# Mutating a nanobody against a Galbibacter lipocalin family protein

One phenylalanine on a strand of the target, a lipocalin family protein from Galbibacter, offered the starting nanobody both a ring to lean on and a backbone to hydrogen-bond with. All structures here were modelled, so every effect on binding is a prediction and not a measurement.

Target sequence: MKRFLFFSLLTLFITFTSCSNDDDGYTPYNQRLIGQWFLTGVTQNGMLTAPDECTSQTYLNFVNLEDVITQSYGKDMNDVCNSTAAEAFKYAVSENLQLVLFDDEEAFNIFDIIDLTGNELTIEDSGNGIQLVFQK

Starting nanobody: QVQLVESGGGLVQPGGSLRLSCAASGFSLGDYDMYWVRQAPGKGPEWLSHMDPGNGGIKYTDSVKGRFTISRDNAKNTLYLQMNSLKPDDTAVYYCVAQKNFFMTRTYWGQGTQVTVSS

The two are predicted to dock like this:
Amino acid sequence: MKRFLFFSLLTLFITFTSCSNDDDGYTPYNQRLIGQWFLTGVTQNGMLTAPDECTSQTYLNFVNLEDVITQSYGKDMNDVCNSTAAEAFKYAVSENLQLVLFDDEEAFNIFDIIDLTGNELTIEDSGNGIQLVFQK
Amino acid sequence: QVQLVESGGGLVQPGGSLRLSCAASGFSLGDYDMYWVRQAPGKGPEWLSHMDPGNGGIKYTDSVKGRFTISRDNAKNTLYLQMNSLKPDDTAVYYCVAQKNFFMTRTYWGQGTQVTVSS
């Protein structure tokens, strides 16, 4: 007489599936973020402002489900367009709809996701209340 | 190698005072946007105070205006938060935060210091 007892396998897949909700049509935010997004709007104190041609080159590139590349552009005090180096982070979306960019060097950014459509992302930097609008 | 180390947290009774310190290394503190941020249990981060680089302005969120004071000592490369008239609602982990650039750039966080305000 054979007895087959299957032990319970606790994997990240089992725990992770509760966050996906695929059976109800829920799509994980990480998958919806994939792609390159350019800055098209900045709001401060309730005023929407289109960025200039320099600043509008600022982008988020969610290259896969875990990695994001960003590069910031802006004019210096002499009106010359400058940029950061392109910088790589890991990213995650929390249950409270916060986009978190982080690395191993104690650097991370926390934004509130205000809106996400197929071609528009609005996040808020809660440190200064600035909303950033990006488009694919 | 940016590093931020907070200290000065602890247990204090309501109405008490604490002074938090944030020792910075790997950069000149006056060249960065500096913040104090707190996170209470089960809540998101709350940005309390901001100090611009150089001789820049100082801002506070409404919940701490008049009670908390941000300051810095460039010679010691240290940021401070003087907290007066503490309330139980001020219980949180307090973080020193530095930002190098305006958008989509590295924002560095210390490991935090616990402040507990209880009767």

Residues are numbered sequentially along each chain, not by an antibody scheme. The phenylalanine was target F108, which met binder T107 in CDR3 and W109 in the framework. Each trial mutated the binder that was the current lead, and its mutations were kept only if the variant took over that role.

Trial 1. Y35L replaced a CDR1 ring resting on target G127. T107S trimmed a CDR3 residue that paired backbones with target F108 and hydrogen-bonded to N109. The variant was predicted to bind less tightly than the starting design. No reliable pose emerged, so the cause was unclear, although both mutations reduced the surface available for packing.

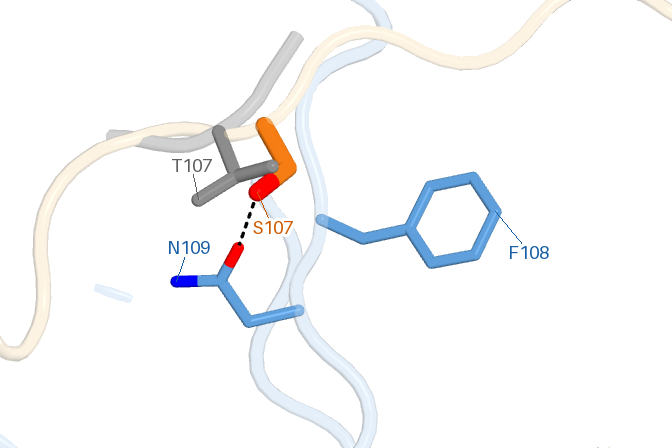
T107S beside target F108 and N109, with the old side chain gray, the new one orange and target residues blue. Dashes in these pictures mark polar contacts in a single prediction; some don't hold up in repeat predictions, and the text doesn't count them.

Trial 2. M104L, T105G and T107M altered CDR3. M104 had nestled among target T58, L60, F111, L132 and F134, while both threonines hydrogen-bonded to target N109. One would expect this variant to bind more tightly, and it became the current lead. L104 kept those neighbors except L132, along with a backbone bond to target S72. G105 and M107 bonded to N109 through their backbones, and M107 also packed against it. Binder F102 gained target Y73 and G74, though binder W47 and F103 lost hydrogen bonds. Better packing may have outweighed those losses, but no single mutation could be credited.

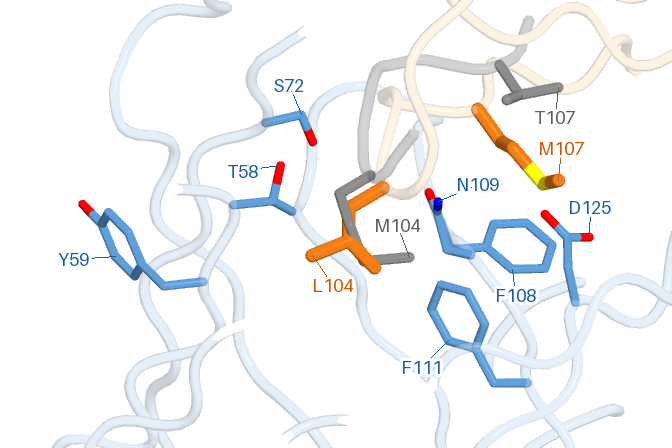
M104L and T107M with target T58, S72, F108, N109 and F111.

Trial 3. F103L shrank a ring lying against target V42, T55 and L132, and G105D added an acid where the backbone bonded to target N109. The result was probably a much weaker binder than the current lead. The model could not place it confidently. Lost hydrophobic contact or a charge in cramped surroundings could each have been responsible.

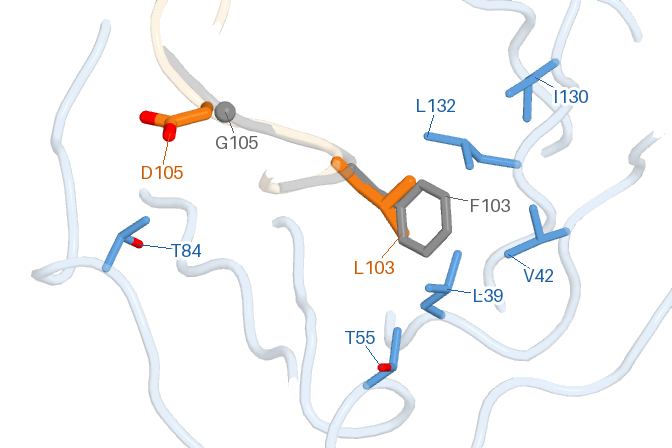
F103L and G105D with target V42, T55, I130 and L132.

Trial 4. F102Y added a hydroxyl to a ring touching target S72, Y73, G74, S83 and T84. L104I reshaped the side chain in the pocket lined by target L60 and F111, and M107S shortened the one on target N109. The variant seemed, in the model, to bind far less strongly. It had no dependable pose. Isoleucine branches close to the backbone and may have fitted the pocket poorly, while serine offered little packing.

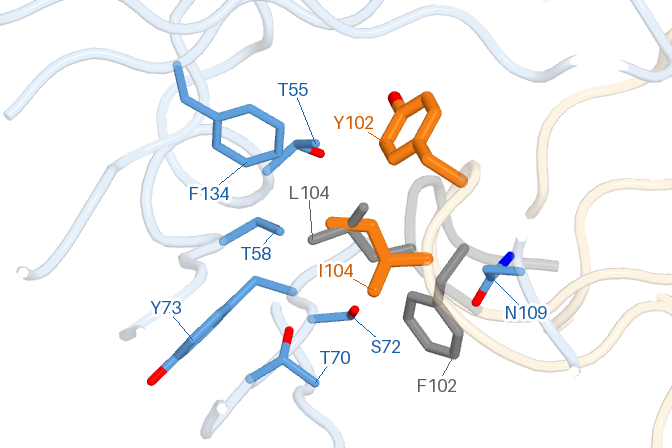
L104I and F102Y with target T58, S72, Y73 and F134.

Trial 5. F102G and F103P removed neighboring rings, one lying along target S72 to G74 and the other against target V42, T55 and L132. This binder was expected to hold the target less avidly. It adopted a different pose, with G102 making a backbone bond to S72 and P103 touching target L39 and T55. These small residues apparently could not replace the broad aromatic surfaces.

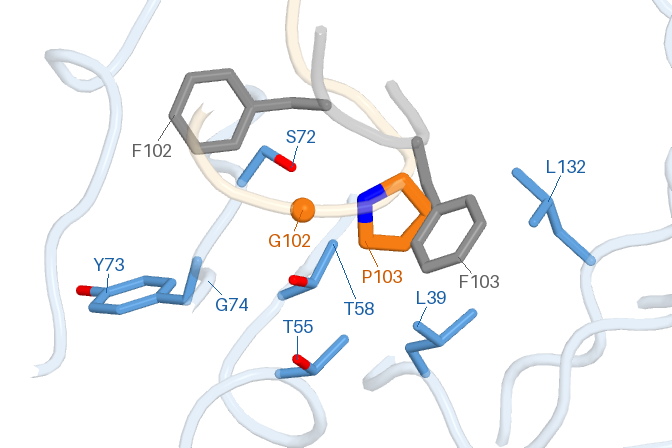
F103P and F102G with target L39, T55, S72 and Y73.

Trial 6. F103Y put a hydroxyl on the ring facing target V42 and L132, G105K added a long cation at the backbone link to target N109, and Y108I replaced a ring on target A107. The variant was predicted to bind much less tightly. No convincing complex formed. Burying a polar group at binder position 103 or 105 was one plausible cost.

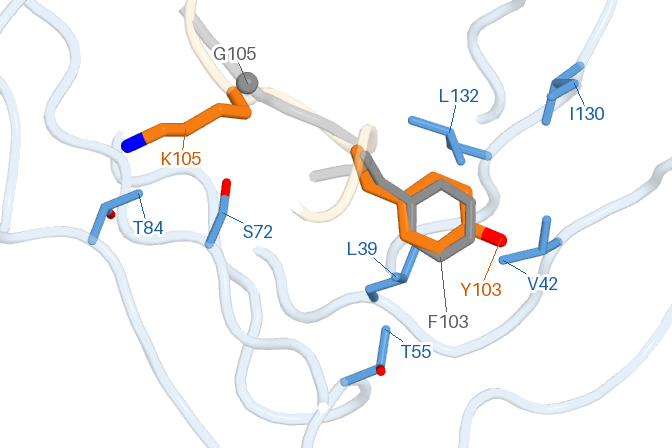
F103Y and G105K with target V42, T55, I130 and L132.

Trial 7. F102Y again modified the ring beside target S72, Y73, G74, S83 and T84, this time with Y108S, which removed the ring on target A107. One would expect far tighter binding from this variant, which became the current lead. Y102 kept those neighbors except G74, S108 only grazed target E106, and binder F103 regained target I130. Tyrosine may have suited this hydroxyl-rich surface, or losing the bulk at 108 may have let the loop settle. In hindsight, the other two mutations looked the likelier problem in trial 4.

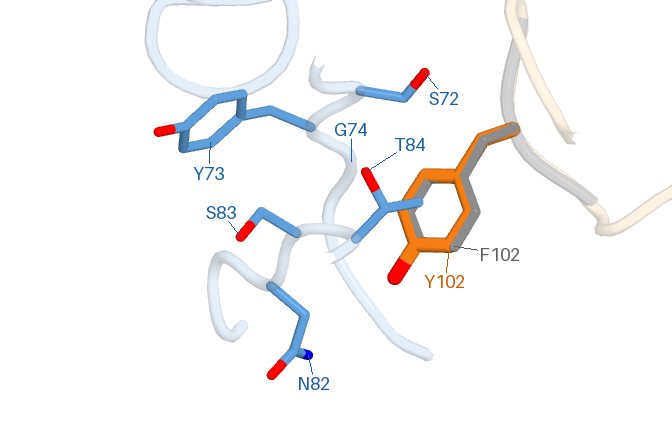
F102Y with target S72, Y73, G74, S83 and T84.

Trial 8. G30S in CDR1 and G57S in CDR2 changed residues with no lasting target contact, while F103L replaced the ring spanning target V42, T55, I130 and L132. This was probably a weaker binder than the current lead. The serines made no steady contact either. L103 formed a backbone bond to target S72 but packed only on L132, which binder L104 now also reached. Leucine seemed too small to cover the patch.

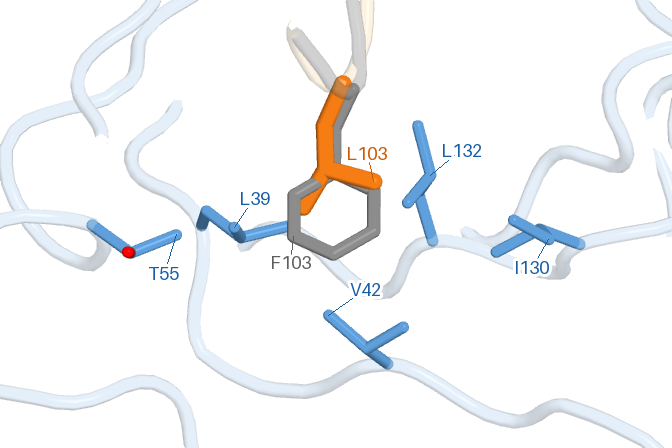
F103L with target V42, T55, I130 and L132.

Trial 9. Y102F took the hydroxyl off the ring beside target S72 and Y73, and F103D put an acid in place of the ring on target V42, I130 and L132. The modelled variant appeared to bind far less strongly, and its placement was uncertain. Earlier leads had carried F102, so suspicion fell mainly on D103, whose charge would be costly to bury among hydrocarbon side chains.

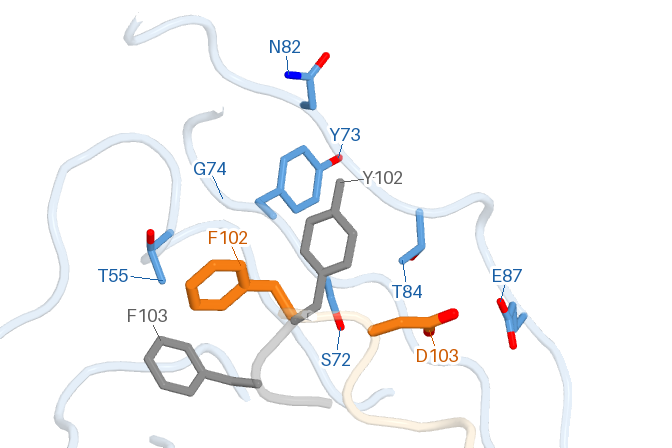
Y102F and F103D laid onto the earlier design's pose, with target T55, S72, Y73 and T84.

Trial 10. H50Q changed a CDR2 residue that brushed target N128. Y102T replaced the ring along target S72 and Y73, and L104T replaced the leucine against target L60, F111 and F134. The binder was expected to attach far less avidly. No pose could be trusted. Threonine, short and partly polar, probably supplied neither a ring's breadth nor a leucine's reach.

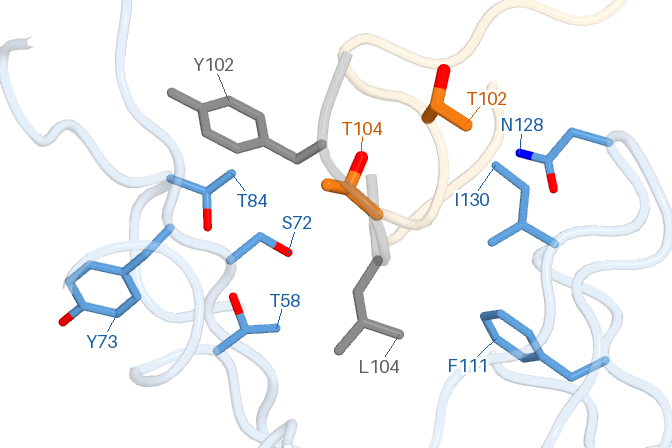
L104T and Y102T laid onto the earlier design's pose, with target T58, S72, Y73 and F111.

Trial 11. S28T and D33H in CDR1 and P53A in CDR2 changed residues that had no steady contact with the target. The variant was predicted to bind more tightly and became the current lead. The new residues made no steady contact either, and binder R106 lost its salt bridge to target E87. The contacts did not explain the gain, though an indirect effect on loop shape or charge was possible.

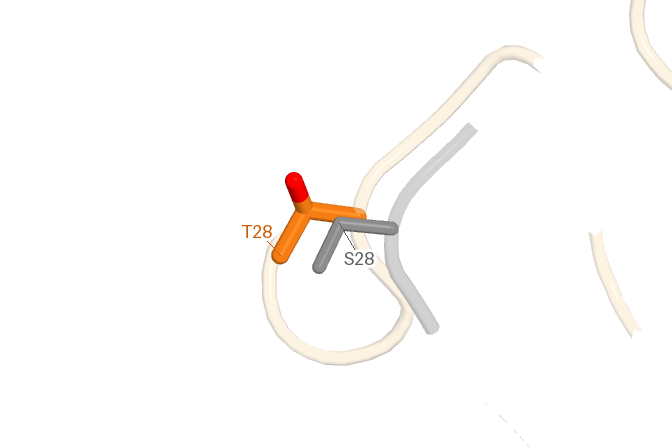
S28T, with no target residue close enough to be drawn.

Trial 12. Y102N removed the ring along target S72 to G74, L104F enlarged the side chain among target T58, L60, F111 and F134, and S108N changed a residue skimming target E106. One would expect much weaker binding than with the current lead. The model found no secure pose. A rigid phenyl ring may have crowded a pocket that had accepted methionine and leucine, while asparagine gave up aromatic packing at 102.

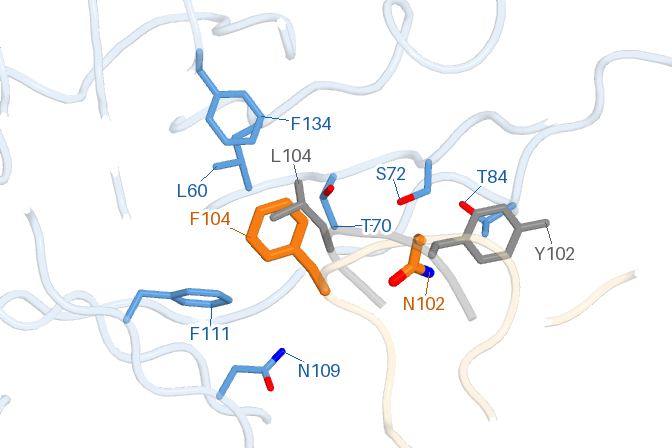
L104F and Y102N with target L60, S72, T84, F111 and F134.

Trial 13. Y102W enlarged the ring against target S72, Y73, G74, S83 and T84, and S108R lengthened the residue near target E106. The variant was probably a far weaker binder. W102 lost G74 and S83, while R108 packed on target A107 without forming a salt bridge. Binder H50 gained a hydrogen bond to the backbone of target G127, and binder R106 reached target F89. Those additions apparently did not offset a poorer fit at 102 or renewed bulk at 108.

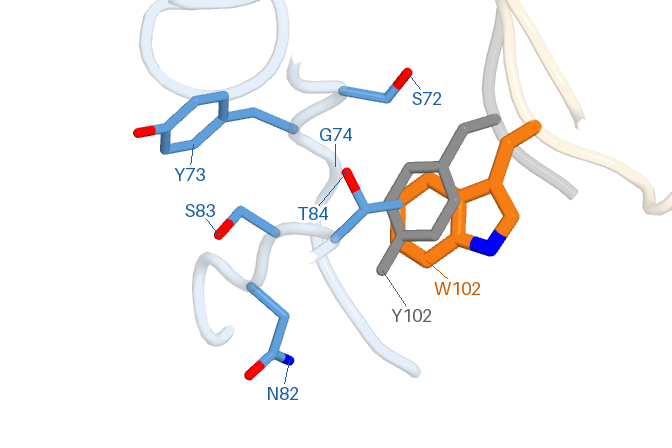
Y102W with target S72, Y73, G74, S83 and T84.

Trial 14. Q99R replaced a CDR3 glutamine hydrogen-bonded to target D125. L104T shortened the leucine against target L60 and F111, and M107Y put a ring where methionine lay on target N109. In the prediction, the variant bound far less strongly. It lacked a credible pose. Arginine could in principle pair with D125, but any benefit may have been swamped by an underfilled pocket or crowding at 107.

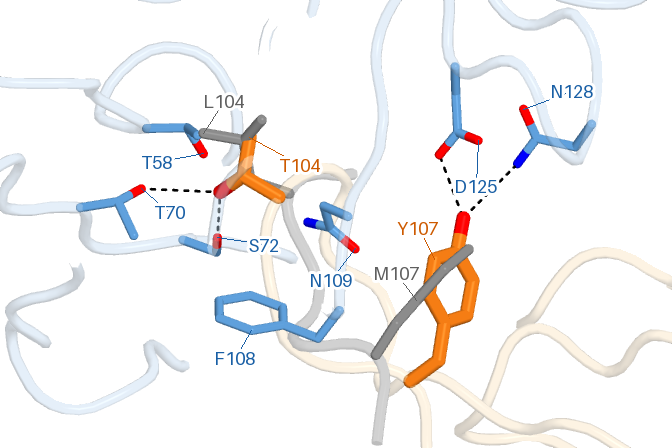
L104T and M107Y with target T58, S72, F108, N109 and D125.

Trial 15. Y35F removed the hydroxyl from the ring on target G127, F103W enlarged the ring on target V42, T55, I130 and L132, and S108N altered the residue near target E106. This binder was expected to grip far less avidly. F35 and W103 kept the same partners, and N108 grazed target A107. However, the pose shifted, separating binder Q99 from target D125 and binder Y102 from target S72 and Y73. The larger ring may have displaced its neighbors.

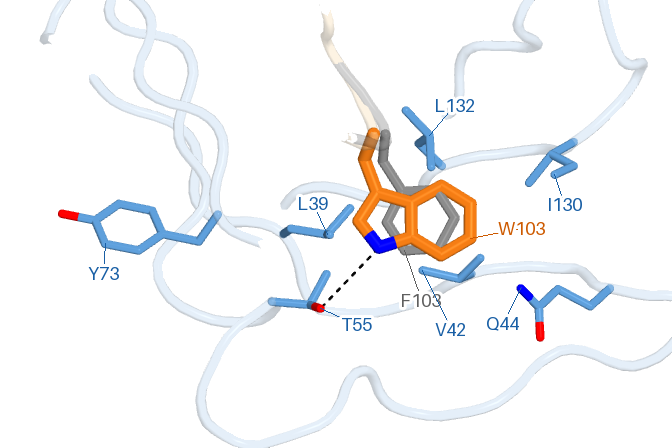
F103W with target V42, T55, I130 and L132.

Trial 16. F103M exchanged the ring on target V42, T55, I130 and L132 for a flexible chain, and G105N added a side chain at the backbone link to target N109. The variant was predicted to bind much less tightly. Its position on the target was unresolved. Methionine may have lacked the flat shape the patch suited, or asparagine may have disturbed a loop conformation that glycine allowed.

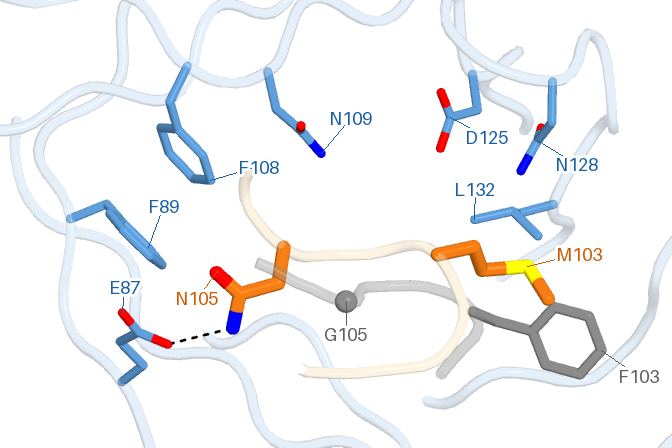
F103M and G105N with target F108, N109, D125 and L132.

Trial 17. Q99R changed the hydrogen-bonding partner of target D125, F103P replaced the ring on target V42, I130 and L132, and M107A cut back the side chain on target N109. One would expect far weaker binding from this combination. No reliable complex was modelled. Proline and alanine both gave up packing surface, which may have left CDR3 poorly anchored.

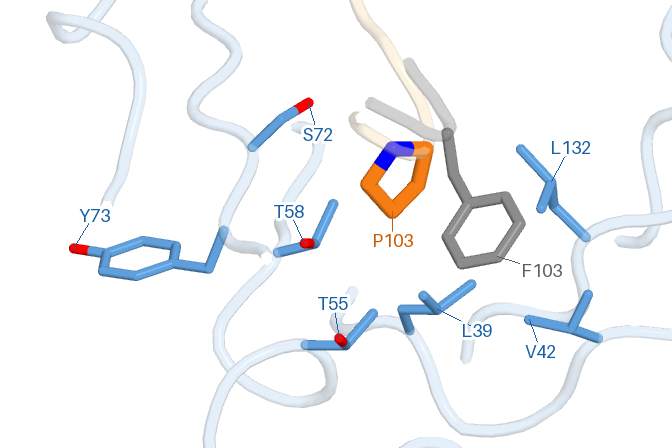
F103P with target L39, V42, T55 and L132.

Trial 18. F103L and L104V shrank the adjacent residues that covered target V42, T55, I130 and L132 and target T58, L60, F111 and F134, respectively. The variant was probably a much weaker binder. L103 touched only L132, and V104 packed only on T58, though its backbone bonded to target S72. Binder Q99 also lost target D125. Hydrophobic character seemed insufficient without the size to reach these surfaces.

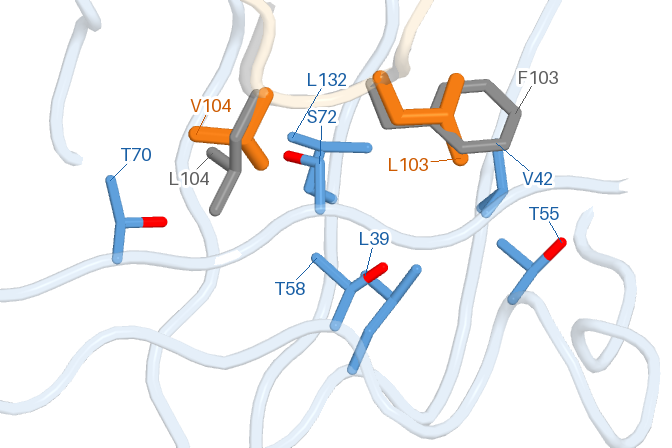
L104V and F103L with target V42, T55, T58, S72 and L132.

The best design overall came from trial 11 and carried S28T, D33H, P53A, F102Y, M104L, T105G, T107M and Y108S. It was predicted to bind far more tightly than the starting nanobody, with a confidently modelled interface.

Final nanobody: QVQLVESGGGLVQPGGSLRLSCAASGFTLGDYHMYWVRQAPGKGPEWLSHMDAGNGGIKYTDSVKGRFTISRDNAKNTLYLQMNSLKPDDTAVYYCVAQKNYFLGRMSWGQGTQVTVSS

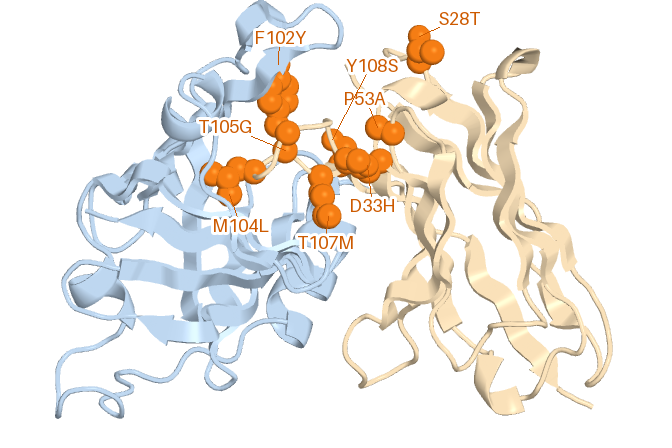
The final complex, with the target pale blue, the binder pale orange and side chains that differ from the start as orange spheres.

The predictions favored an interface carried by CDR3, with closely sized side chains at binder positions 102 to 104. Position 102 suited tyrosine, or phenylalanine, along target S72, Y73, S83 and T84. Position 103 suited phenylalanine across target V42, T55, I130 and L132, and every variant replacing it fared worse. Position 104 suited leucine, or the original methionine, reaching target L60, F111 and F134.

Further along, the models favored glycine at binder 105 and methionine at 107, which maintained backbone bonds to target F108 and N109, and a small serine at 108. Binder Q99 bonded to target D125, R106 paired with target D103 and E105, and Y35 and W47 rested on the target loop around G127. Framework residues, including W109, also touched the target helix bearing L5, L9 and F13, but no trial mutated them.

Because mutations always came in groups, these preferences remain inferences. The predictions argued against tryptophan or small residues at 102 and 103, a charge at 103 or 105, and side chains at 104 that are short, aromatic or branched near the backbone.